# Nanobody variants against a cyclophilin-like protein

The target is the cyclophilin TM1367-like domain-containing protein from Candidatus Verstraetearchaeota.

Target sequence: MPSSKESEIPILIEFESAKAEGVLSRILSPRTVESIVGALPFTSRTFLWKEEIYFETPVSAGPEKPRSTVTPGTLAYWPPSRAFCVFFGDSQPYSPVNVVGKLVSPLEAVRRVKRGEWVTVRMKC

Starting nanobody, numbered sequentially: QLQLVESGGGLVQAGGSMRLSCAASRNVGNYIVGWHRQAPGKQRELVAKIGGGFIVYADSVKGRFTISRDNTKNTVYLQMNSLKVEDTAVYYCAAFSVMEREEYWGQGTQVTVSS

The predicted pose of the binder on its target:
Amino acid sequence: MPSSKESEIPILIEFESAKAEGVLSRILSPRTVESIVGALPFTSRTFLWKEEIYFETPVSAGPEKPRSTVTPGTLAYWPPSRAFCVFFGDSQPYSPVNVVGKLVSPLEAVRRVKRGEWVTVRMKC
Amino acid sequence: QLQLVESGGGLVQAGGSMRLSCAASRNVGNYIVGWHRQAPGKQRELVAKIGGGFIVYADSVKGRFTISRDNTKNTVYLQMNSLKVEDTAVYYCAAFSVMEREEYWGQGTQVTVSS
Repeated sequence: MPSSKESEIPILIEFESAKAEGVLSRILSPRTVESIVGALPFTSRTFLWKEEIYFETPVSAGPEKPRSTVTPGTLAYWPPSRAFCVFFGDSQPYSPVNVVGKLVSPLEAVRRVKRGEWVTVRMKC
Repeated sequence: QLQLVESGGGLVQAGGSMRLSCAASRNVGNYIVGWHRQAPGKQRELVAKIGGGFIVYADSVKGRFTISRDNTKNTVYLQMNSLKVEDTAVYYCAAFSVMEREEYWGQGTQVTVSS
């Protein structure tokens, strides 16, 4: 059960070519989400792999409720490269991820993102 | 360029054991390394992989196979116990770079399990 405190944290994911809104959810991966929230804002550089945008974070976290399958719009943390992952199609993670939230923006909002763009993740004020 | 060389394959009787080795040409700390296999007429399938704090096994090998890594030798092992005829296949080592997300493959080693 989520606590009476806010279990969902609205965020902005701001790429050079696009801006997207998402929500982190403490109930999905509480420790991982807390670590990510504690590191906001952060800036990183995008990579693309299949229908997944990913970028390194300053967060170090181990596996937490790891999932091998995800749905379009999933936000996740991938421990092997300390990556924040944005799934925008039917692609699946290479190995299990900690699911941390979901996109609120339409998937189309991120389809134009290119490898190598700067990205900033921040709380939505 | 990362190179992977498999060894340890061969002929073994059902119920037996065998250990495969995958020697990498350099440190693989930034890779997920694993074993895949392909039996005649079948698609290549994952057997096991290790890296990034995870170990993953295919359901068909859980409890019988163990993957492990020796970082000092840049080598990944597959210990195969309680072998079955169904385990007969070419076994391939693969490495997946965690940052670039690129795959590298060895040439494979044959494992044949006779009844």

All structures and outcomes here come from computational prediction, and real binding may differ.

## CDR3 and CDR2 side chains

Q: Binder F96, in CDR3, rests against target W49, W78 and Y94. How does round 1, F to Q at position 96, compare with the start?

A: The calculation strongly disfavors it and gives no reliable pose. A polar amide is probably a poor partner for these aromatic rings.

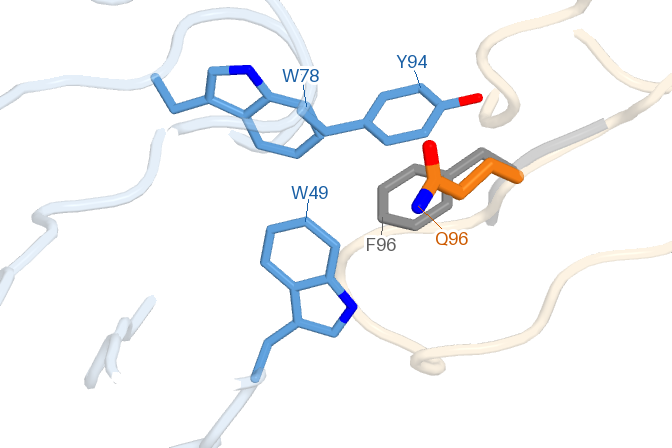
F to Q at position 96, overlaid on the earlier pose, with the old side chain gray, the new orange, and target W49, W78 and Y94 blue. In every panel, a dashed line is a polar contact in that particular model; the text follows the consensus of the predictions, so the two can differ.

Q: In CDR2, binder F54 contacts target P63, P66, P79, P80 and P96. What follows from F to V at position 54?

A: This replacement is favored and becomes the running best. V54 only grazes target P63, so the contacts do not explain the gain.

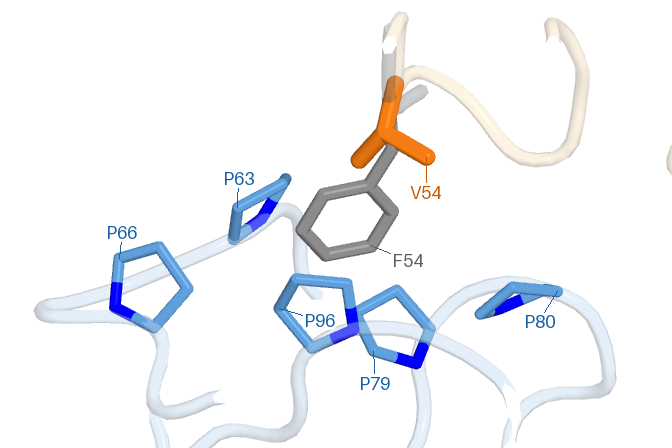
F to V at position 54, with target P63, P66, P79, P80 and P96.

Q: Binder V54 just reaches target P63. What about V to L at position 54?

A: The calculation has no real preference, and V54 stays. Leucine lies against target P63 and P96, but more contact here apparently adds little.

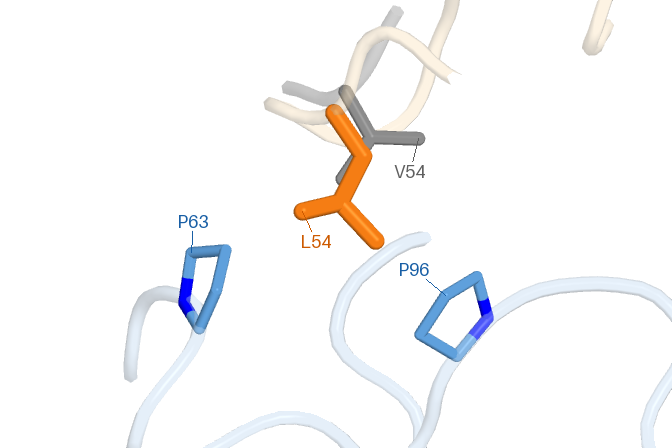
V to L at position 54, with target P63 and P96.

Q: Round 4 makes F to Y at position 96, where the binder's ring meets target W49, W78 and Y94. How does it fare?

A: It is heavily disfavored, and the binder cannot be placed with confidence. The added hydroxyl may lack room or a hydrogen-bond partner.

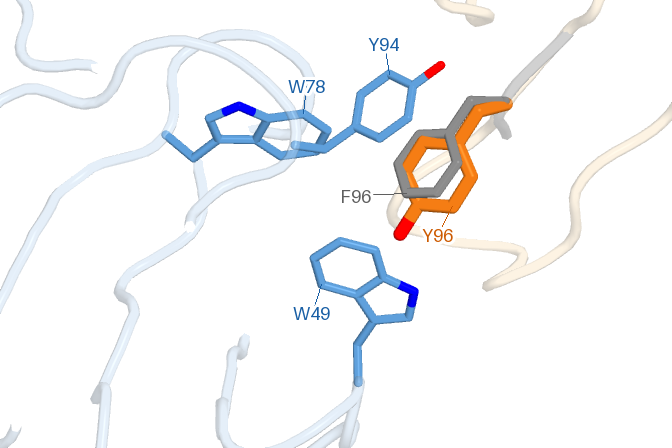
F to Y at position 96, overlaid on the earlier pose, with target W49, W78 and Y94.

Q: Binder M99, in CDR3, touches target E56 and makes a backbone hydrogen bond to target Y54. What does M to F at position 99 do?

A: The calculation favors it, and F99 joins V54 in the running best. The hydrogen bond persists while packing shifts to target S81. A rigid, nonpolar ring of this size may fit better than flexible methionine.

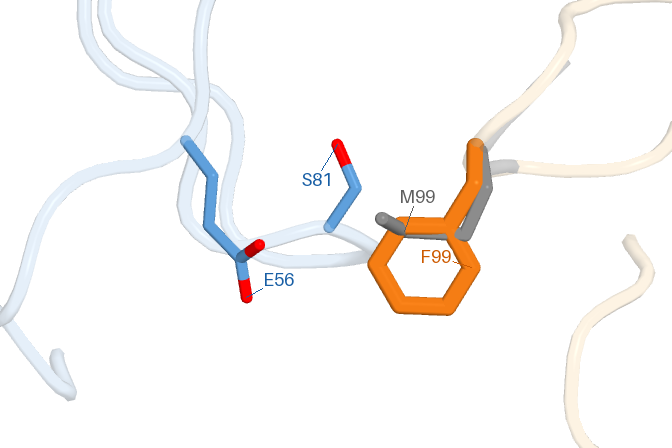
M to F at position 99, with target E56 and S81.

Q: Binder R101, also in CDR3, lies against target W49, Y54 and W78 and forms a salt bridge with E52. How does R to H at position 101 compare?

A: It is strongly disfavored, with no dependable pose. Shorter and mostly uncharged, histidine probably cannot maintain the salt bridge.

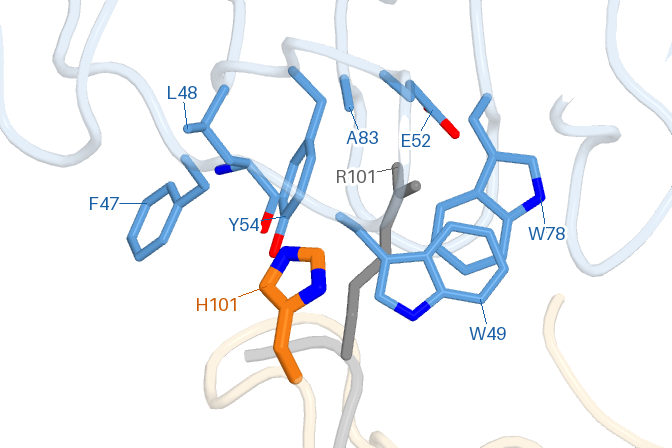
R to H at position 101, overlaid on the earlier pose, with target residues including W49, E52, Y54 and W78.

Q: Binder G52, in CDR2, brushes target P80. What comes of G to V at position 52?

A: The result is about level, so glycine remains. Valine settles against target P80 and binder V54 gains contact with target S95, without evident benefit.

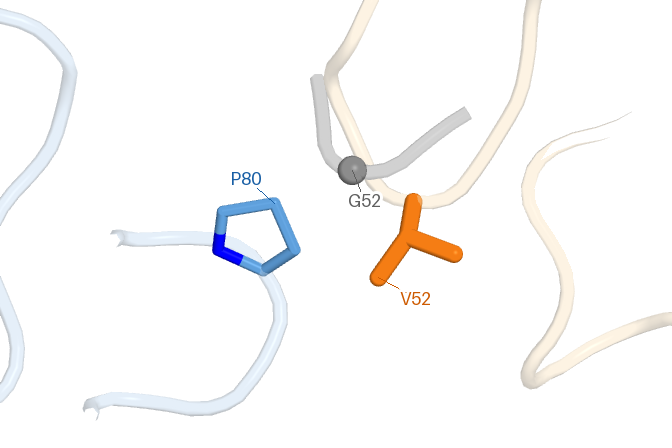
G to V at position 52, with target P80.

Q: Round 8 combines F to M at position 99 with R to K at position 101. Binder F99 contacts target Y54 and S81, while R101 engages target W49, E52, Y54 and W78. What is the outcome?

A: The pair is sharply disfavored, and its placement is uncertain. Only the lysine separates this variant from the round 2 design, which suggests that positive charge cannot substitute for arginine's reach and flat guanidinium group.

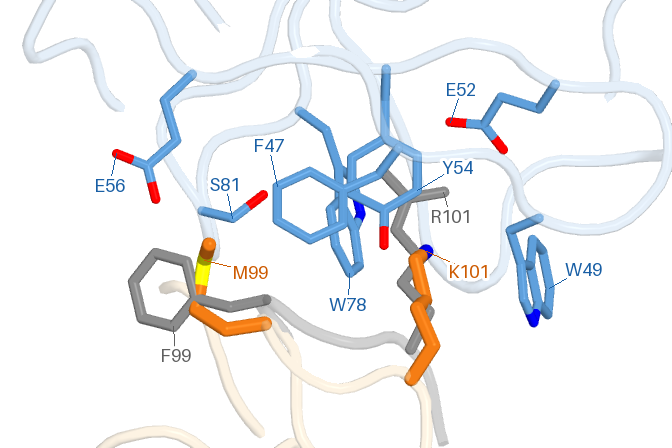
F to M at position 99 and R to K at position 101, with target residues including W49, E52, Y54 and S81.

Q: Binder K49, in CDR2, hydrogen-bonds to the backbone of target Y94. What happens with K to Y at position 49?

A: The calculation disfavors it by a wide margin and finds no convincing pose. A stiff ring probably cannot reproduce the bond made by lysine's flexible side chain.

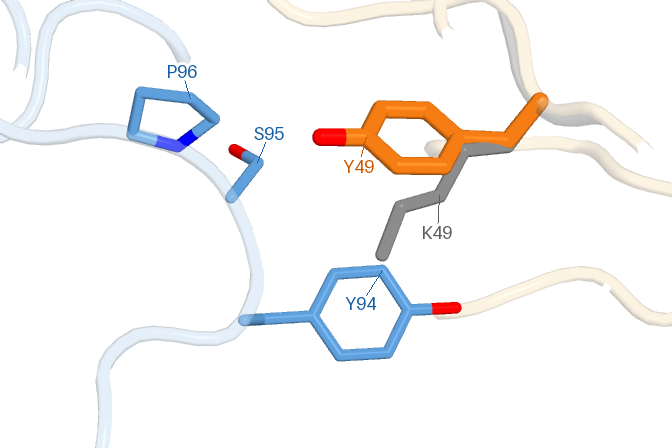
K to Y at position 49, overlaid on the earlier pose, with target Y94, S95 and P96.

## CDR1 and its CDR3 neighbours

Q: Round 10 pairs G to N at position 29 with F to L at position 96. Binder G29, in CDR1, has no lasting target contact, while F96 meets target W49, W78 and Y94. How does the pair fare?

A: It is favored, and both replacements enter the running best. N29 makes no stable contact either, and L96 keeps only target Y94. Leucine may fit more easily while staying nonpolar, or asparagine may influence the loop, but neither can be credited alone.

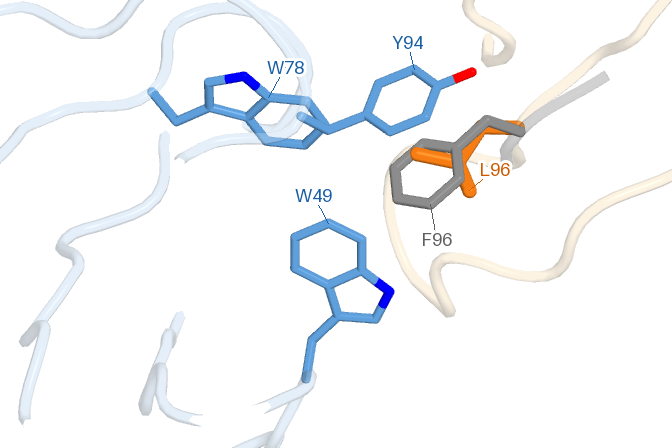
F to L at position 96, with target W49, W78 and Y94.

Q: Binder V33, in CDR1, has no consistent contact with the target. What does V to M at position 33 change?

A: It is neither favored nor disfavored, and V33 stays. Binder V54 picks up target P96, but methionine itself forms no steady contact, which may explain the tie.

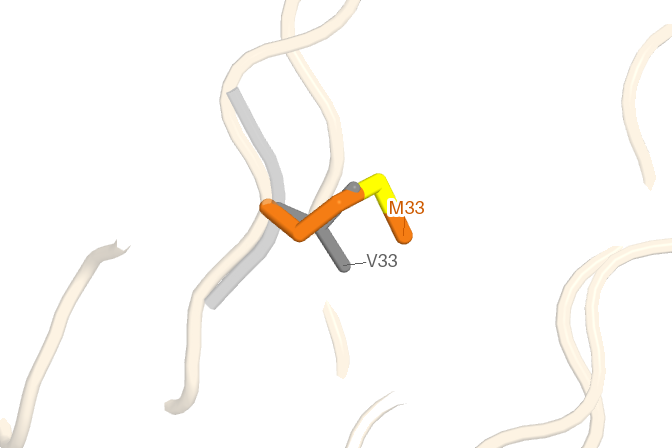
V to M at position 33, with no target residue near enough to draw.

Q: Binder I32, in CDR1, touches target W78, P80 and Y94, and binder V98, in CDR3, touches target W78, P80 and S81. What about I to W at position 32 together with V to I at position 98?

A: The combination is strongly disfavored, leaving no trustworthy pose. Crowding around target W78 and P80 is plausible, though this round cannot separate the replacements.

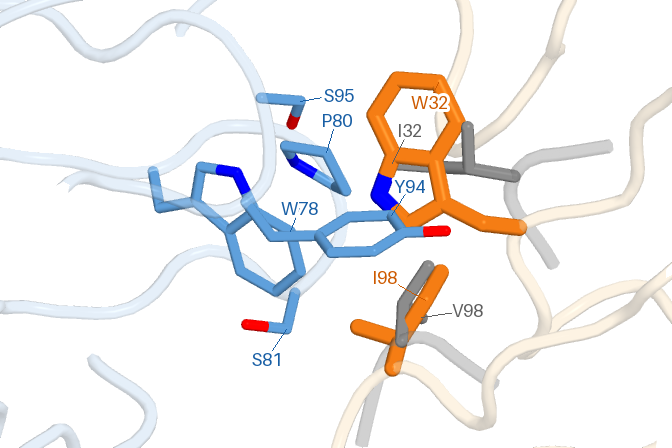
I to W at position 32 and V to I at position 98, with target W78, P80, S81, Y94 and S95.

## Around target W78, P80 and S81

Q: Binder F99 now lies against target E56 and S81, keeping its backbone bond to target Y54. How does F to W at position 99 compare?

A: The calculation heavily disfavors it. Tryptophan keeps the same contacts, so they do not account for the loss; its larger ring may fit with strain.

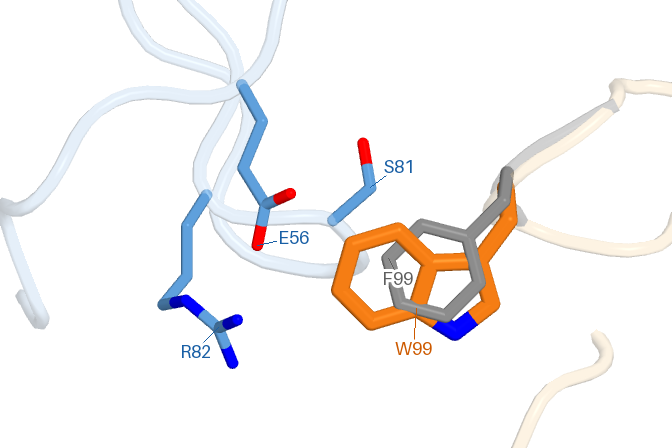
F to W at position 99, with target E56, S81 and R82.

Q: Binder V98 sits against target W78, P80 and S81. What does V to I at position 98 do alone?

A: It comes out roughly even, so V98 is retained. Isoleucine keeps the same partners, while binder V54 loses target P63. This tolerance points to the tryptophan at position 32 as the likelier problem in round 12.

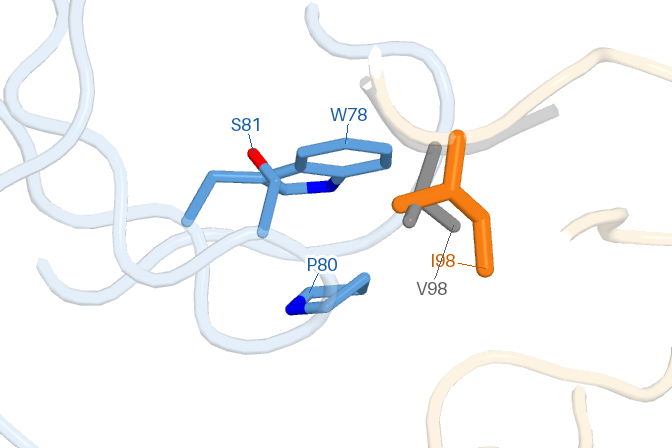
V to I at position 98, with target W78, P80 and S81.

Q: Round 15 makes F to H at position 99, where the binder contacts target Y54, E56 and S81. What results?

A: Histidine is disfavored. It keeps the backbone bond and the contact with target S81, and hydrogen-bonds to target E56. That new bond may not repay the cost of stripping water from polar groups.

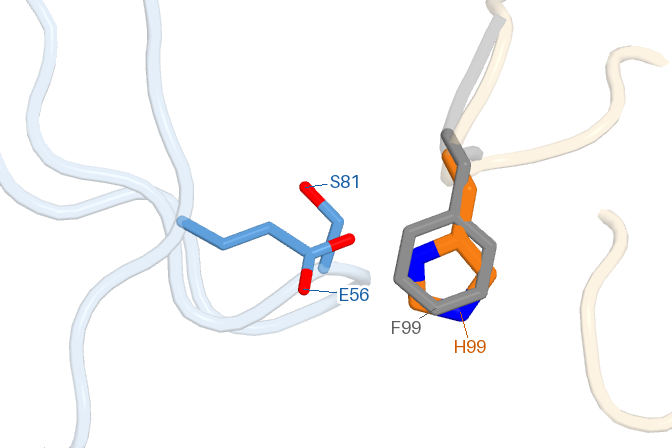
F to H at position 99, with target E56 and S81.

Q: Binder R101 pairs with target E52 amid W49, Y54 and W78. What follows from R to M at position 101?

A: It is disfavored by a large margin. Methionine keeps those aromatic partners and adds target Y94, so the missing salt bridge is the likely cause.

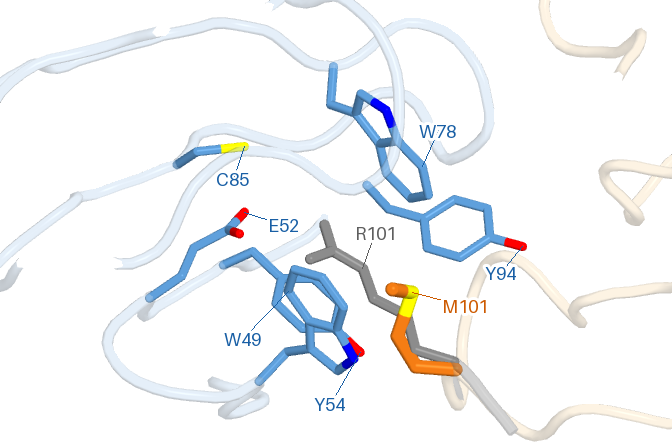
R to M at position 101, with target W49, E52, Y54, W78, C85 and Y94.

Q: Binder L96 touches target Y94, and binder F99 contacts target Y54, E56 and S81. How do L to Y at position 96 and F to N at position 99 fare together?

A: The calculation strongly disfavors them and cannot settle on a pose. Both add polarity where nonpolar residues have done better. Round 4 makes tyrosine a suspect, but asparagine may contribute.

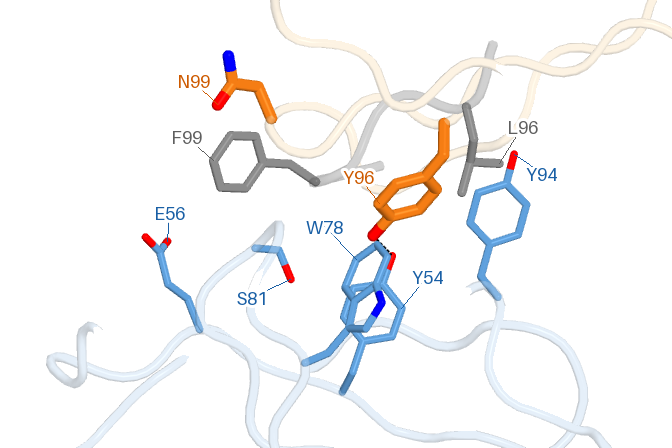
L to Y at position 96 and F to N at position 99, with target Y54, E56, W78, S81 and Y94.

Q: Binder G52 lightly touches target P79 and P80. What happens with G to L at position 52?

A: Leucine is sharply disfavored, with no reliable placement. Space that accommodates valine may be too tight for a longer side chain.

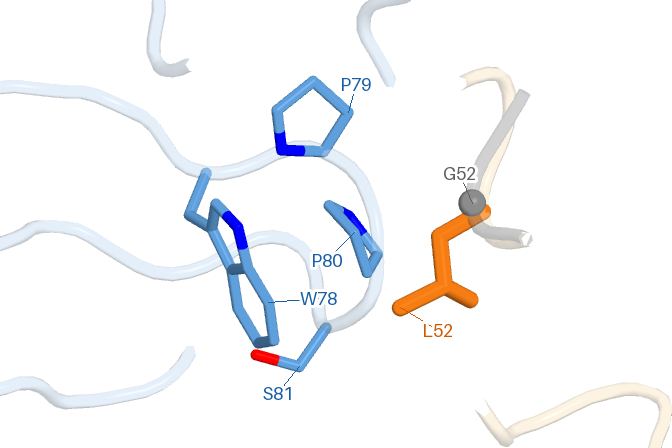
G to L at position 52, overlaid on the earlier pose, with target W78, P79, P80 and S81.

Q: Binder R101 still bridges to target E52 beside W49, Y54 and W78. What does R to L at position 101 do?

A: It is strongly disfavored, and the pose is uncertain. Leucine cannot pair with target E52 and probably lacks arginine's reach across the rings.

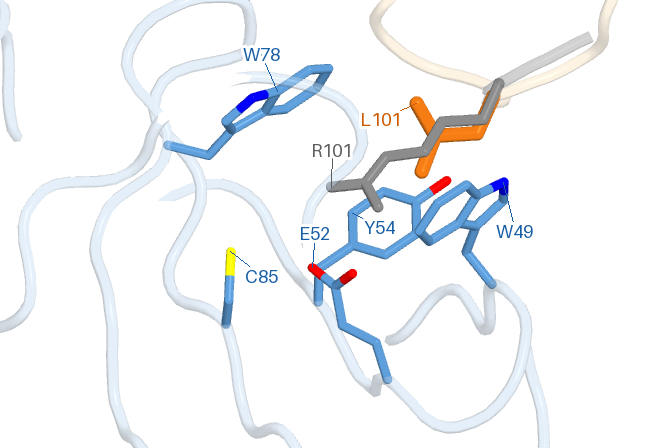
R to L at position 101, with target W49, E52, Y54, W78 and C85.

## The whole interface

The best design comes from round 10 and is strongly favored over the start, with a confidently predicted interface. It carries G to N at position 29, F to V at position 54, F to L at position 96 and M to F at position 99.

Final sequence: QLQLVESGGGLVQAGGSMRLSCAASRNVNNYIVGWHRQAPGKQRELVAKIGGGVIVYADSVKGRFTISRDNTKNTVYLQMNSLKVEDTAVYYCAALSVFEREEYWGQGTQVTVSS

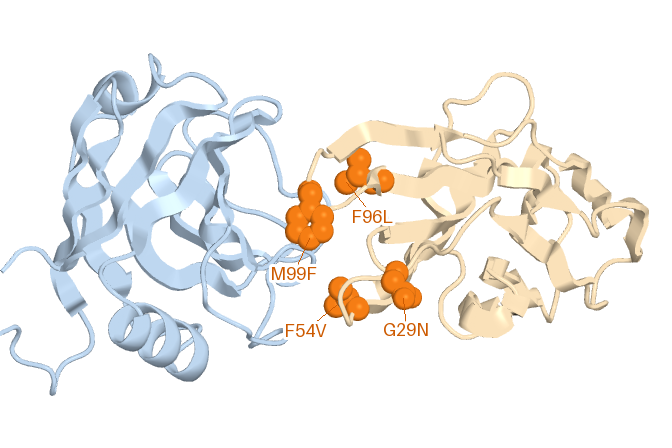
The final complex, with the target pale blue, the binder pale orange and side chains that differ from the start as orange spheres.

The predictions favor arginine at binder position 101, combining a salt bridge to target E52 with packing against target W49, Y54 and W78. They also favor binder K49, bonded to the backbone of target Y94, and binder F99, lying on target E56 and S81 with a backbone bond to Y54.

Moderately sized nonpolar side chains complete the modelled interface. Binder I32, L96 and V98 together cover target W78, P80, S81 and Y94, although the gain with L96 is seen only alongside N29. Valine or leucine suits position 54 near target P63, and isoleucine is tolerated at 98. Binder V56 meets target P96 but is never varied.

In the binder, the predictions argue against replacing R101, against glutamine or tyrosine at 96, and against tryptophan or histidine at 99. They also disfavor tyrosine at 49, leucine at 52 and probably tryptophan at 32.